Designing an antibody against an IS200/IS605 family transposase

A binder to this site on an IS200/IS605 family transposase from Parasutterella faced two kinds of chemistry: a helical surface mixing nonpolar and polar side chains, and a neighboring loop rich in lysine, arginine and tryptophan. Covering nonpolar groups is generally rewarding, but taking water from a charged group is costly unless a partner replaces it. All structures and outcomes here were computed, and the statements about binding are predictions that no experiment has tested.

Target sequence: MQLSTGSHCVINLKAHLIFVVAYRRKVISSTILERLKEIFADLCLRDQVRPLECSQEEDHVHLLISYPPTICFSNLVRKLKTISSLKICQEFFNQIRRMLWGKRFWTKSYCVI

Starting antibody Fv: VH: QVQLVQSGAEVKETGESLNISCKVSGNLDTGNNISWVRQMPGNGLEWMGRILIYRSDTNYRPSFQGHVTISADKSTSTAYLQWRSLKASDTAMYYCARLIFIVDEDTGLIYTYLIWGQGTMVTVSS VL: EIVMTQSPLTLPVTPGAPASISCRSSQSLVFSDGDSSLDWYLQKPGQSPQLLIYLTSKRYSGVPDRFSGSGSGTDFTLKISRVEAEDVGVYYCMQDTDYVDFGQGTRLEIK

Predicted structure:
Amino acid sequence: MQLSTGSHCVINLKAHLIFVVAYRRKVISSTILERLKEIFADLCLRDQVRPLECSQEEDHVHLLISYPPTICFSNLVRKLKTISSLKICQEFFNQIRRMLWGKRFWTKSYCVI
Amino acid sequence: QVQLVQSGAEVKETGESLNISCKVSGNLDTGNNISWVRQMPGNGLEWMGRILIYRSDTNYRPSFQGHVTISADKSTSTAYLQWRSLKASDTAMYYCARLIFIVDEDTGLIYTYLIWGQGTMVTVSS
Amino acid sequence: EIVMTQSPLTLPVTPGAPASISCRSSQSLVFSDGDSSLDWYLQKPGQSPQLLIYLTSKRYSGVPDRFSGSGSGTDFTLKISRVEAEDVGVYYCMQDTDYVDFGQGTRLEIK
């Protein structure tokens, strides 16, 4: 276990982020999910957040993270949703273009547990 | 800034093969989505098909499938439009266009639009 | 395929006068959030098409505010509040779903 360190304390916090695909269709293939895992991992690590698990259940994607107490979840989630939707839509356009007709990959909301 | 630079004008005879190109320059990524659009003399715009350069994934308008080949070279970020045997009816201006994606950070909405190359005039004499 | 029908096909306009171009789609372009995905392009003489309006009403960077787009569902309109000489060309509406479909074009002329 690698602990986060700051000037004042050492904290190992965990959260379960839940993202919902806007179309309520099974749009996320195994190939898209693996790409999502890569994108989320890169973005999390840039913000000193550790991605622990990422999985799909129906129209939900679950991301378990370990994070420092200074993180702003709204900013992190905005970055995760914005960049992942951009990259997936660009890279897999021919596969998912019909499902993009709602003009969103993810819903507006997210859930943190 | 992204730019699309197309190969020069072509004058050909019926039955000849032809390959015209569209090079994407500037801030490149893995998601280049390039369309080919035909404009016959005095007519409007006709979308022929598209390719995702880095995945070599193509999508044709059915009326053009089998008549042309759309391909790409990802090492040079270049898309191609190819004919094995030209017909006089292939005389037209050919544009490439890149699909640009914008994601609104606050709403998650995806917007798309095209930016266009300068065009390649192809003249086929019988 | 979605049939995109423009009217008028030729539009002579006096300099300084308003202009209005209609585009009708054979299927609704409204999506889940009520937005309609319809773009407008201008092809000036001897040039490639250039973007004016995307997502029905959003002006592209550098496009003068005399250009405006509106509409929803199957009916869309491009308006030019005061036509100038540089506005001459052919205007196309466009949608992108399974295939990219263009309207026939509206040729704007100065009379």

HC and LC mark the antibody's heavy and light chains, each numbered sequentially, and residues with neither label belong to the target. Initially, HC CDR-H3 lay along the helix from R78 to F93 and reached K103 and R104 in the loop. HC CDR-H1 and CDR-H2 met E91 through N94, while the light chain faced R98 and the loop beyond it. Each variant was built from, and compared with, the parent sequence, meaning the best design so far.

HC D29N/G31I was predicted to be harmless, with no real gain. In CDR-H1, HC N29 lost the aspartate's faint contact with Q90, while HC I31 rested against Q90 and E91, where glycine had only grazed Q90. The hydrogen bond from HC T30 to E91 disappeared, so gains and losses may have canceled. The parent sequence was kept.

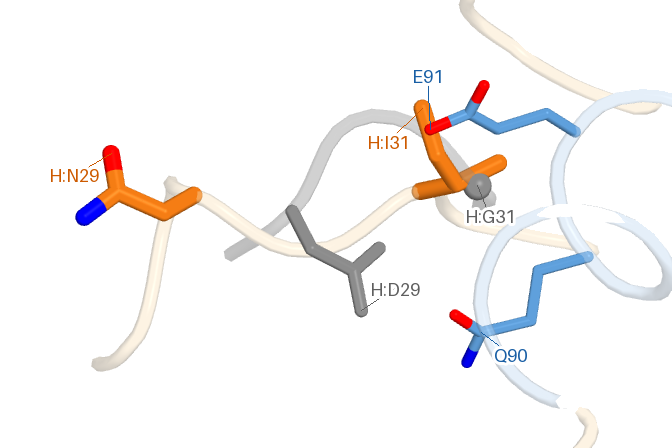
HC D29N/G31I near target Q90 and E91, with old side chains gray, new ones orange and target residues blue. Throughout, dashed lines are the polar contacts of just the one model drawn; some don't hold up in repeat predictions, and the text doesn't count them.

HC G31S/E105L underperformed in silico and was dropped. HC S31 made closer contact with Q90, but HC T30 again lost its bond to E91. In CDR-H3, HC E105 had lain against R78 and T82, and leucine kept only T82. Removing a negative charge from beside an arginine was a plausible cost.

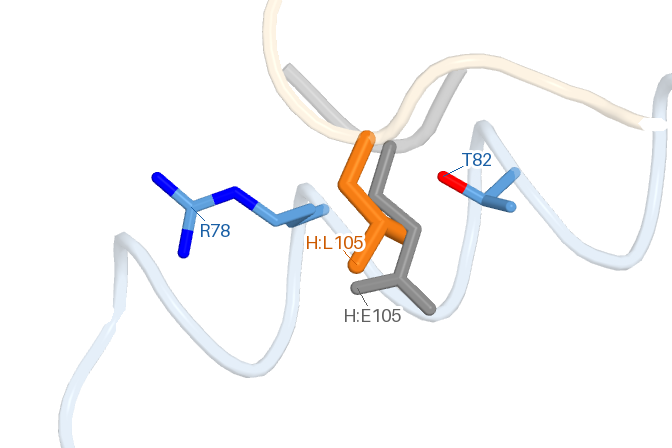
HC E105L beside target R78 and T82.

With HC T30G and LC F31Y, predicted affinity was essentially unchanged, and the parent sequence stayed. Glycine gave up the hydrogen bond to E91, while the CDR-L1 tyrosine kept the phenylalanine's contacts with W101 and G102 and added K103. The E91 bond therefore seemed dispensable, or at least easily compensated.

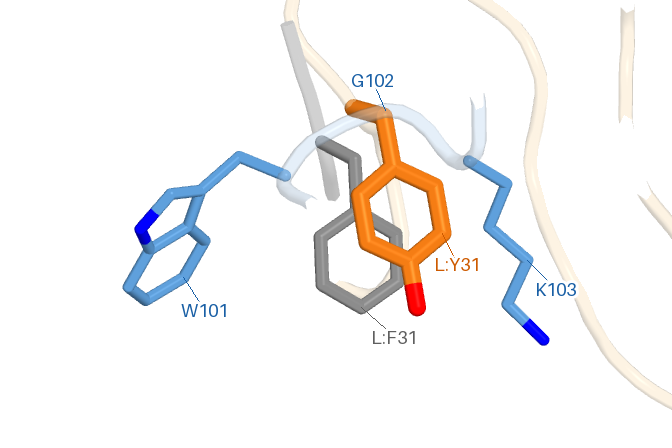
LC F31Y beside target W101, G102 and K103.

HC L99M/I102E/G108L, all in CDR-H3, was favored by the calculation and became the parent sequence. HC M99 stayed against F93, and HC E102 brushed L86, where isoleucine had had no stable partner. The clearest change was HC L108, which leaned on K81, whereas glycine had merely skimmed K103 and R104. Lysine's hydrocarbon stem can support a leucine, which may explain the gain, although no substitution was tested alone.

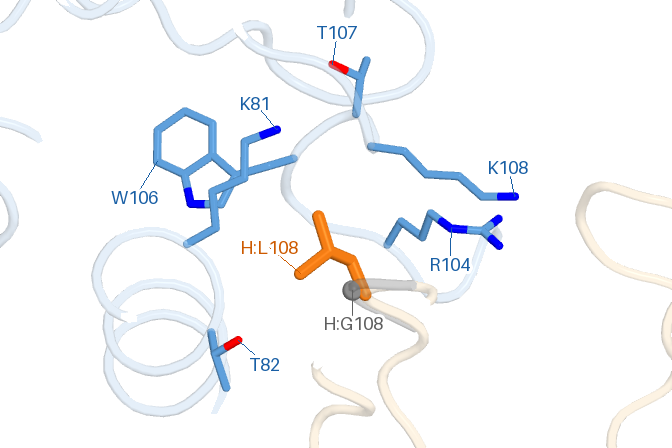
HC G108L among target K81, R104 and W106.

HC M99E/L108G/L109V with LC S37Y was expected to reduce affinity and was set aside. HC E99 largely withdrew from F93, HC G108 lost K81, and HC V109 shifted from K103 and R104 to G102. LC Y37 reached W101 and hydrogen-bonded to the G102 backbone, where serine had only grazed K103. Those additions apparently could not repay a charge beside an aromatic ring and the loss of the leucine on K81.

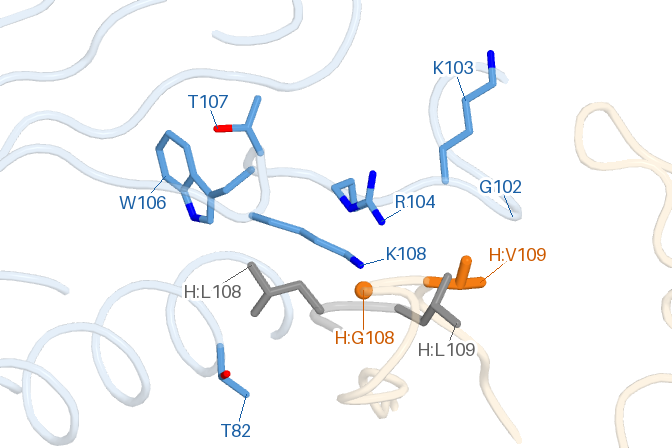
HC L108G/L109V near target G102, K103 and R104.

Predicted affinity was higher for HC N33I with LC D33N, and both were carried forward. HC I33 covered Q90 and F93, where asparagine had scarcely reached F93. LC N33 exchanged the aspartate's salt bridge to R104 for contact with G102, and HC N59 gained a hydrogen bond to N94. Better burial of F93 may have outweighed the salt bridge, since exposed ion pairs often contribute little.

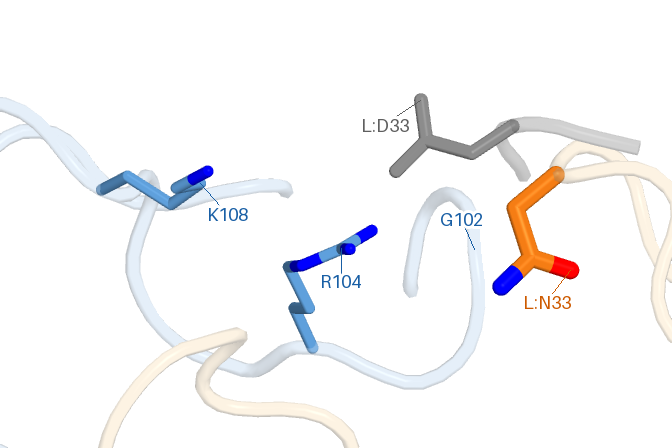
LC D33N near target G102, R104 and K108.

HC I33S/F101Y/E105D was strongly disfavored by the calculation and discarded. HC S33 reached neither Q90 nor F93, and HC N59 lost its bond to N94. HC Y101 retained the phenylalanine's contacts with C89, Q90 and F93, while HC D105 stayed by R78 and hydrogen-bonded to T82. Uncovering F93 was a likely cost, and the added tyrosine hydroxyl may also have suited its surroundings poorly.

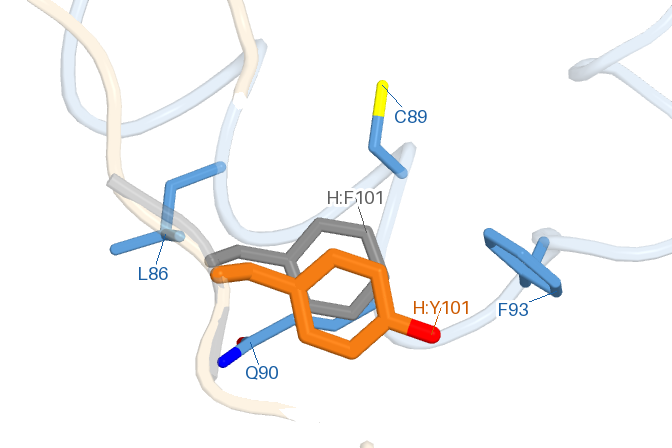
HC F101Y against target L86, C89, Q90 and F93.

HC R55D/M99L/L109Q with LC D98Y underperformed by a wide margin in silico and was not kept. HC L99 still met F93, but HC D55 lost the arginine's hold on F92 and the E91 backbone, and HC Q109 loosened from K103 and R104. In CDR-L3, LC Y98 forfeited a salt bridge to R98 and a backbone hydrogen bond to R97. The damage was probably spread across the interface.

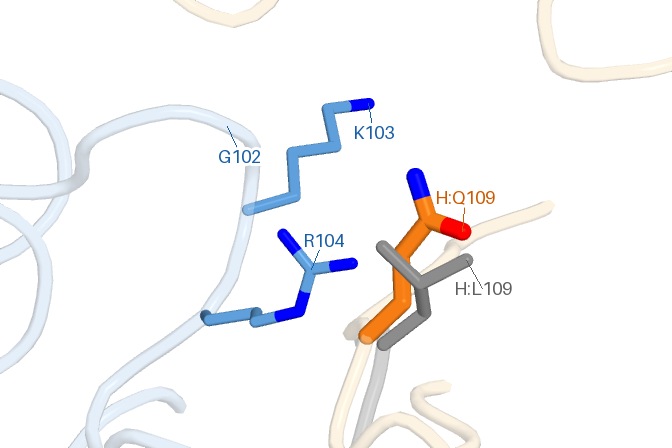
HC L109Q near target G102, K103 and R104.

Predicted affinity was much lower for HC T107N/L108T/I110L with LC D98G, so the parent sequence stood. HC N107 moved its backbone hydrogen bond from R104 to T82, and HC T108 left K81 and R104 for W106 and T107. HC L110 kept C89 and its backbone bond to K103, but otherwise shifted toward S85. LC G98 lost its bonds to R97 and R98. Both a reseated CDR-H3 and the missing aspartate could have contributed.

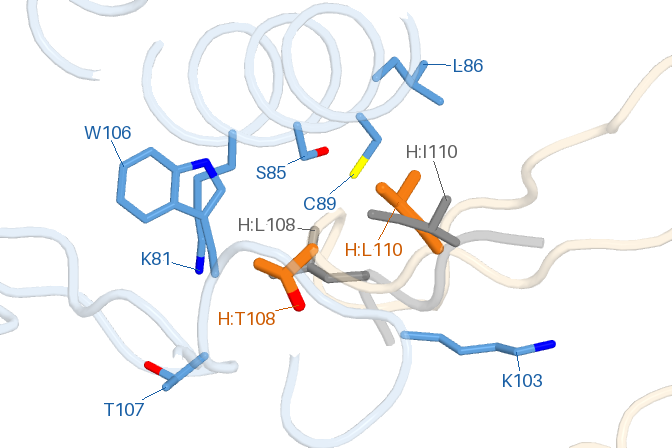
HC L108T/I110L among target K81, S85, C89, K103 and W106.

HC V103I/L109V with LC F31E/S37Y outperformed the parent sequence in silico and replaced it. HC I103 kept T82 and L86, while HC V109 held R104 but released K103. The light chain engaged that lysine: LC E31 added a salt bridge to the contact phenylalanine had made, and LC Y37 lay against it, where serine had been idle. Pairing the charge while covering the stem plausibly helped. HC L109V and LC S37Y had also appeared in a disfavored variant, so their value had to be judged in context.

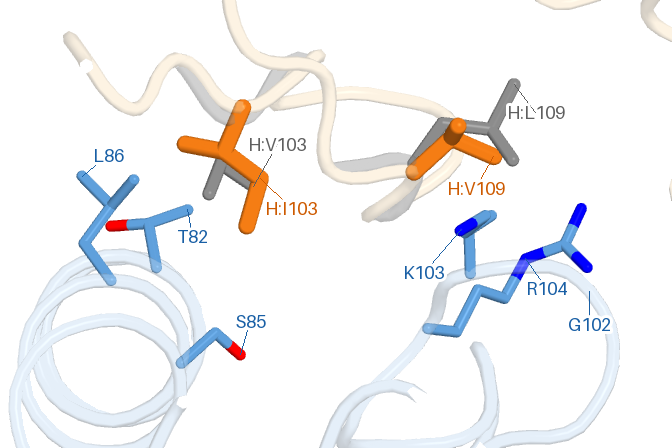
HC V103I/L109V near target T82, L86, K103 and R104.

HC L52N/Y54G with LC T97L left predicted affinity about the same and was not adopted. In CDR-H2, HC N52 traded contact with F93 for hydrogen bonds to the Q90 and E91 backbone, and HC position 54 had no stable partner before or after. LC L97 lost the threonine's backbone bond to R97, whose salt bridge passed from LC D96 to LC D98. These exchanges seemingly balanced.

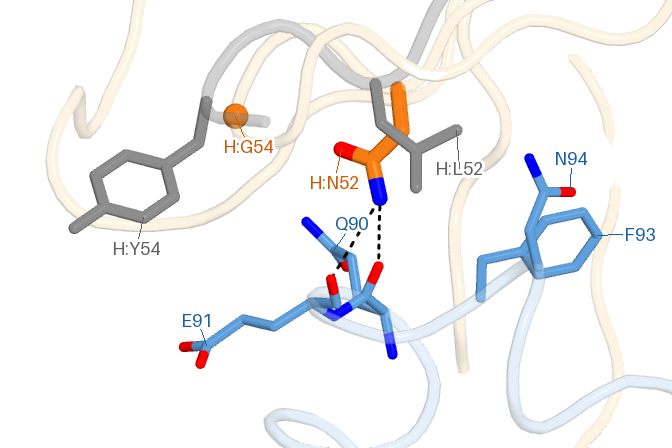
HC L52N/Y54G near target Q90, E91, F93 and N94.

HC R50S/E105R/L108G was predicted to be very harmful and was rejected. HC S50 removed a positive charge from near R97, but also the arginine's contact with F93, and HC L52 slipped off that ring too. HC R105 lost T82 and may have been repelled by this basic region. HC G108 abandoned K81 and W106. Any relief from repulsion near R97 was apparently small beside these losses.

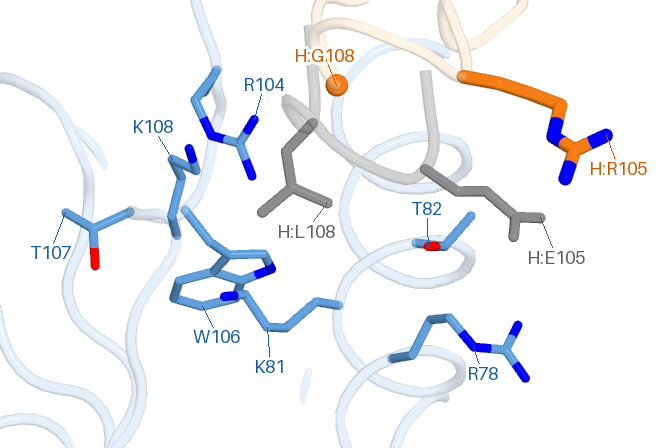
HC E105R/L108G near target R78, K81, T82 and W106.

HC T107K/I110T was expected to reduce affinity sharply, and neither substitution was retained. HC K107 preserved the backbone bond to R104 but brought positive charge toward a basic loop. HC T110 lost the isoleucine's close fit against S85 and C89 and its backbone bond to K103. HC L108 also left K81, suggesting that this stretch of CDR-H3 had loosened.

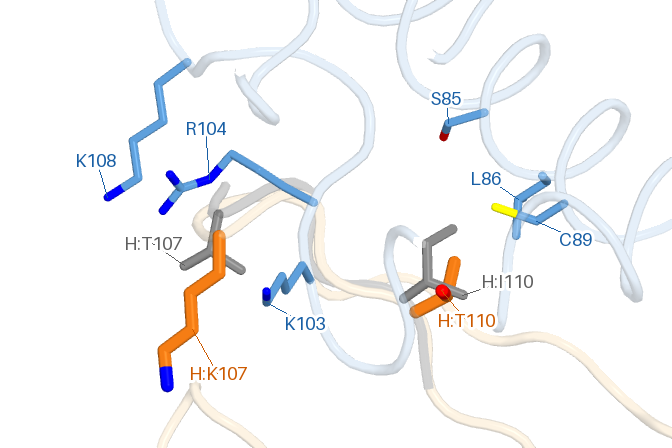
HC T107K/I110T near target S85, C89, K103 and R104.

The calculation disfavored HC L52F/D106E/T107V/V109T, leaving the parent sequence in place. HC F52 added N94 to its contact with F93, HC E106 gained a backbone bond to K108, HC V107 kept the bond to R104, and HC T109 moved from R104 to K103. These contacts did not explain the decline. The bulkier ring may have crowded its neighbors, since HC R50 left F93 and HC N59 lost its bond to N94.

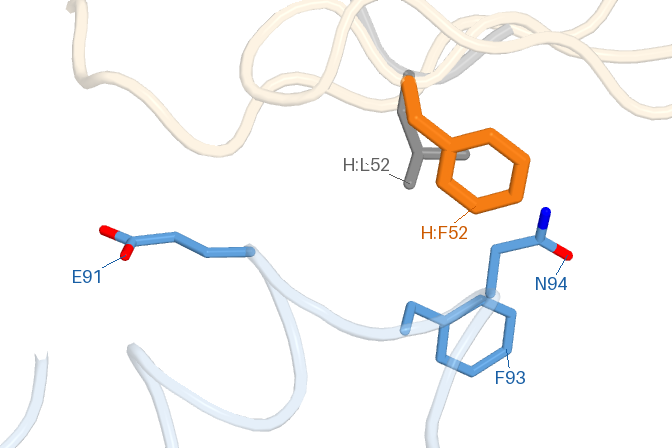
HC L52F beside target E91, F93 and N94.

The best design overall carried HC N33I/L99M/I102E/V103I/G108L/L109V and LC F31E/D33N/S37Y. It was strongly favored over the starting antibody, and its interface was predicted with confidence.

Final sequence: VH: QVQLVQSGAEVKETGESLNISCKVSGNLDTGNIISWVRQMPGNGLEWMGRILIYRSDTNYRPSFQGHVTISADKSTSTAYLQWRSLKASDTAMYYCARMIFEIDEDTLVIYTYLIWGQGTMVTVSS VL: EIVMTQSPLTLPVTPGAPASISCRSSQSLVESNGDSYLDWYLQKPGQSPQLLIYLTSKRYSGVPDRFSGSGSGTDFTLKISRVEAEDVGVYYCMQDTDYVDFGQGTRLEIK

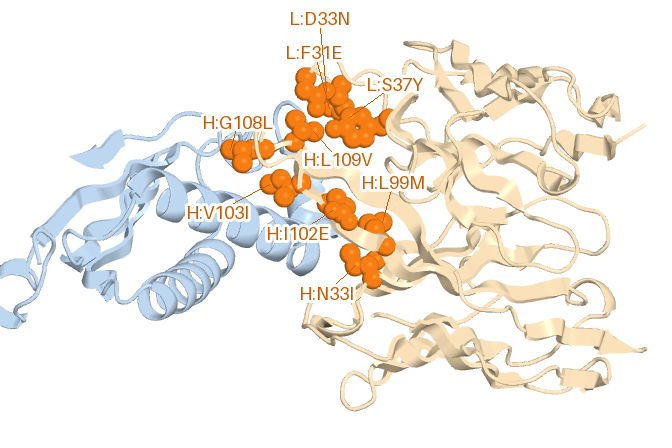
The final complex, with the target pale blue, the binder pale orange and side chains that differ from the start shown as orange spheres.

The predictions favored surrounding F93 with nonpolar surface, supplied by HC I33, L52, M99 and F101 and probably the stem of HC R50, with HC D57 and N59 hydrogen-bonding to N94 alongside. They also favored aliphatic side chains along CDR-H3: HC I103 on T82 and L86, HC L108 on K81 and W106, HC V109 on R104, and HC I110 on S85 and C89. Backbone bonds from HC T107 and I110 tied that segment to the target's loop.

Around the basic residues, the favored design placed LC E31 and Y37 on K103, LC D96 on R97 and LC D98 on R98, and retained HC E105 by T82. Not every salt bridge was needed, since a favored variant gave one up at R104. Because substitutions always came in groups, these preferences remained inferences. The predictions argued against small or charged replacements for HC I33, R50 and M99 around F93, added positive charge in CDR-H3, and replacing HC E105, HC L108, HC I110 or LC D98.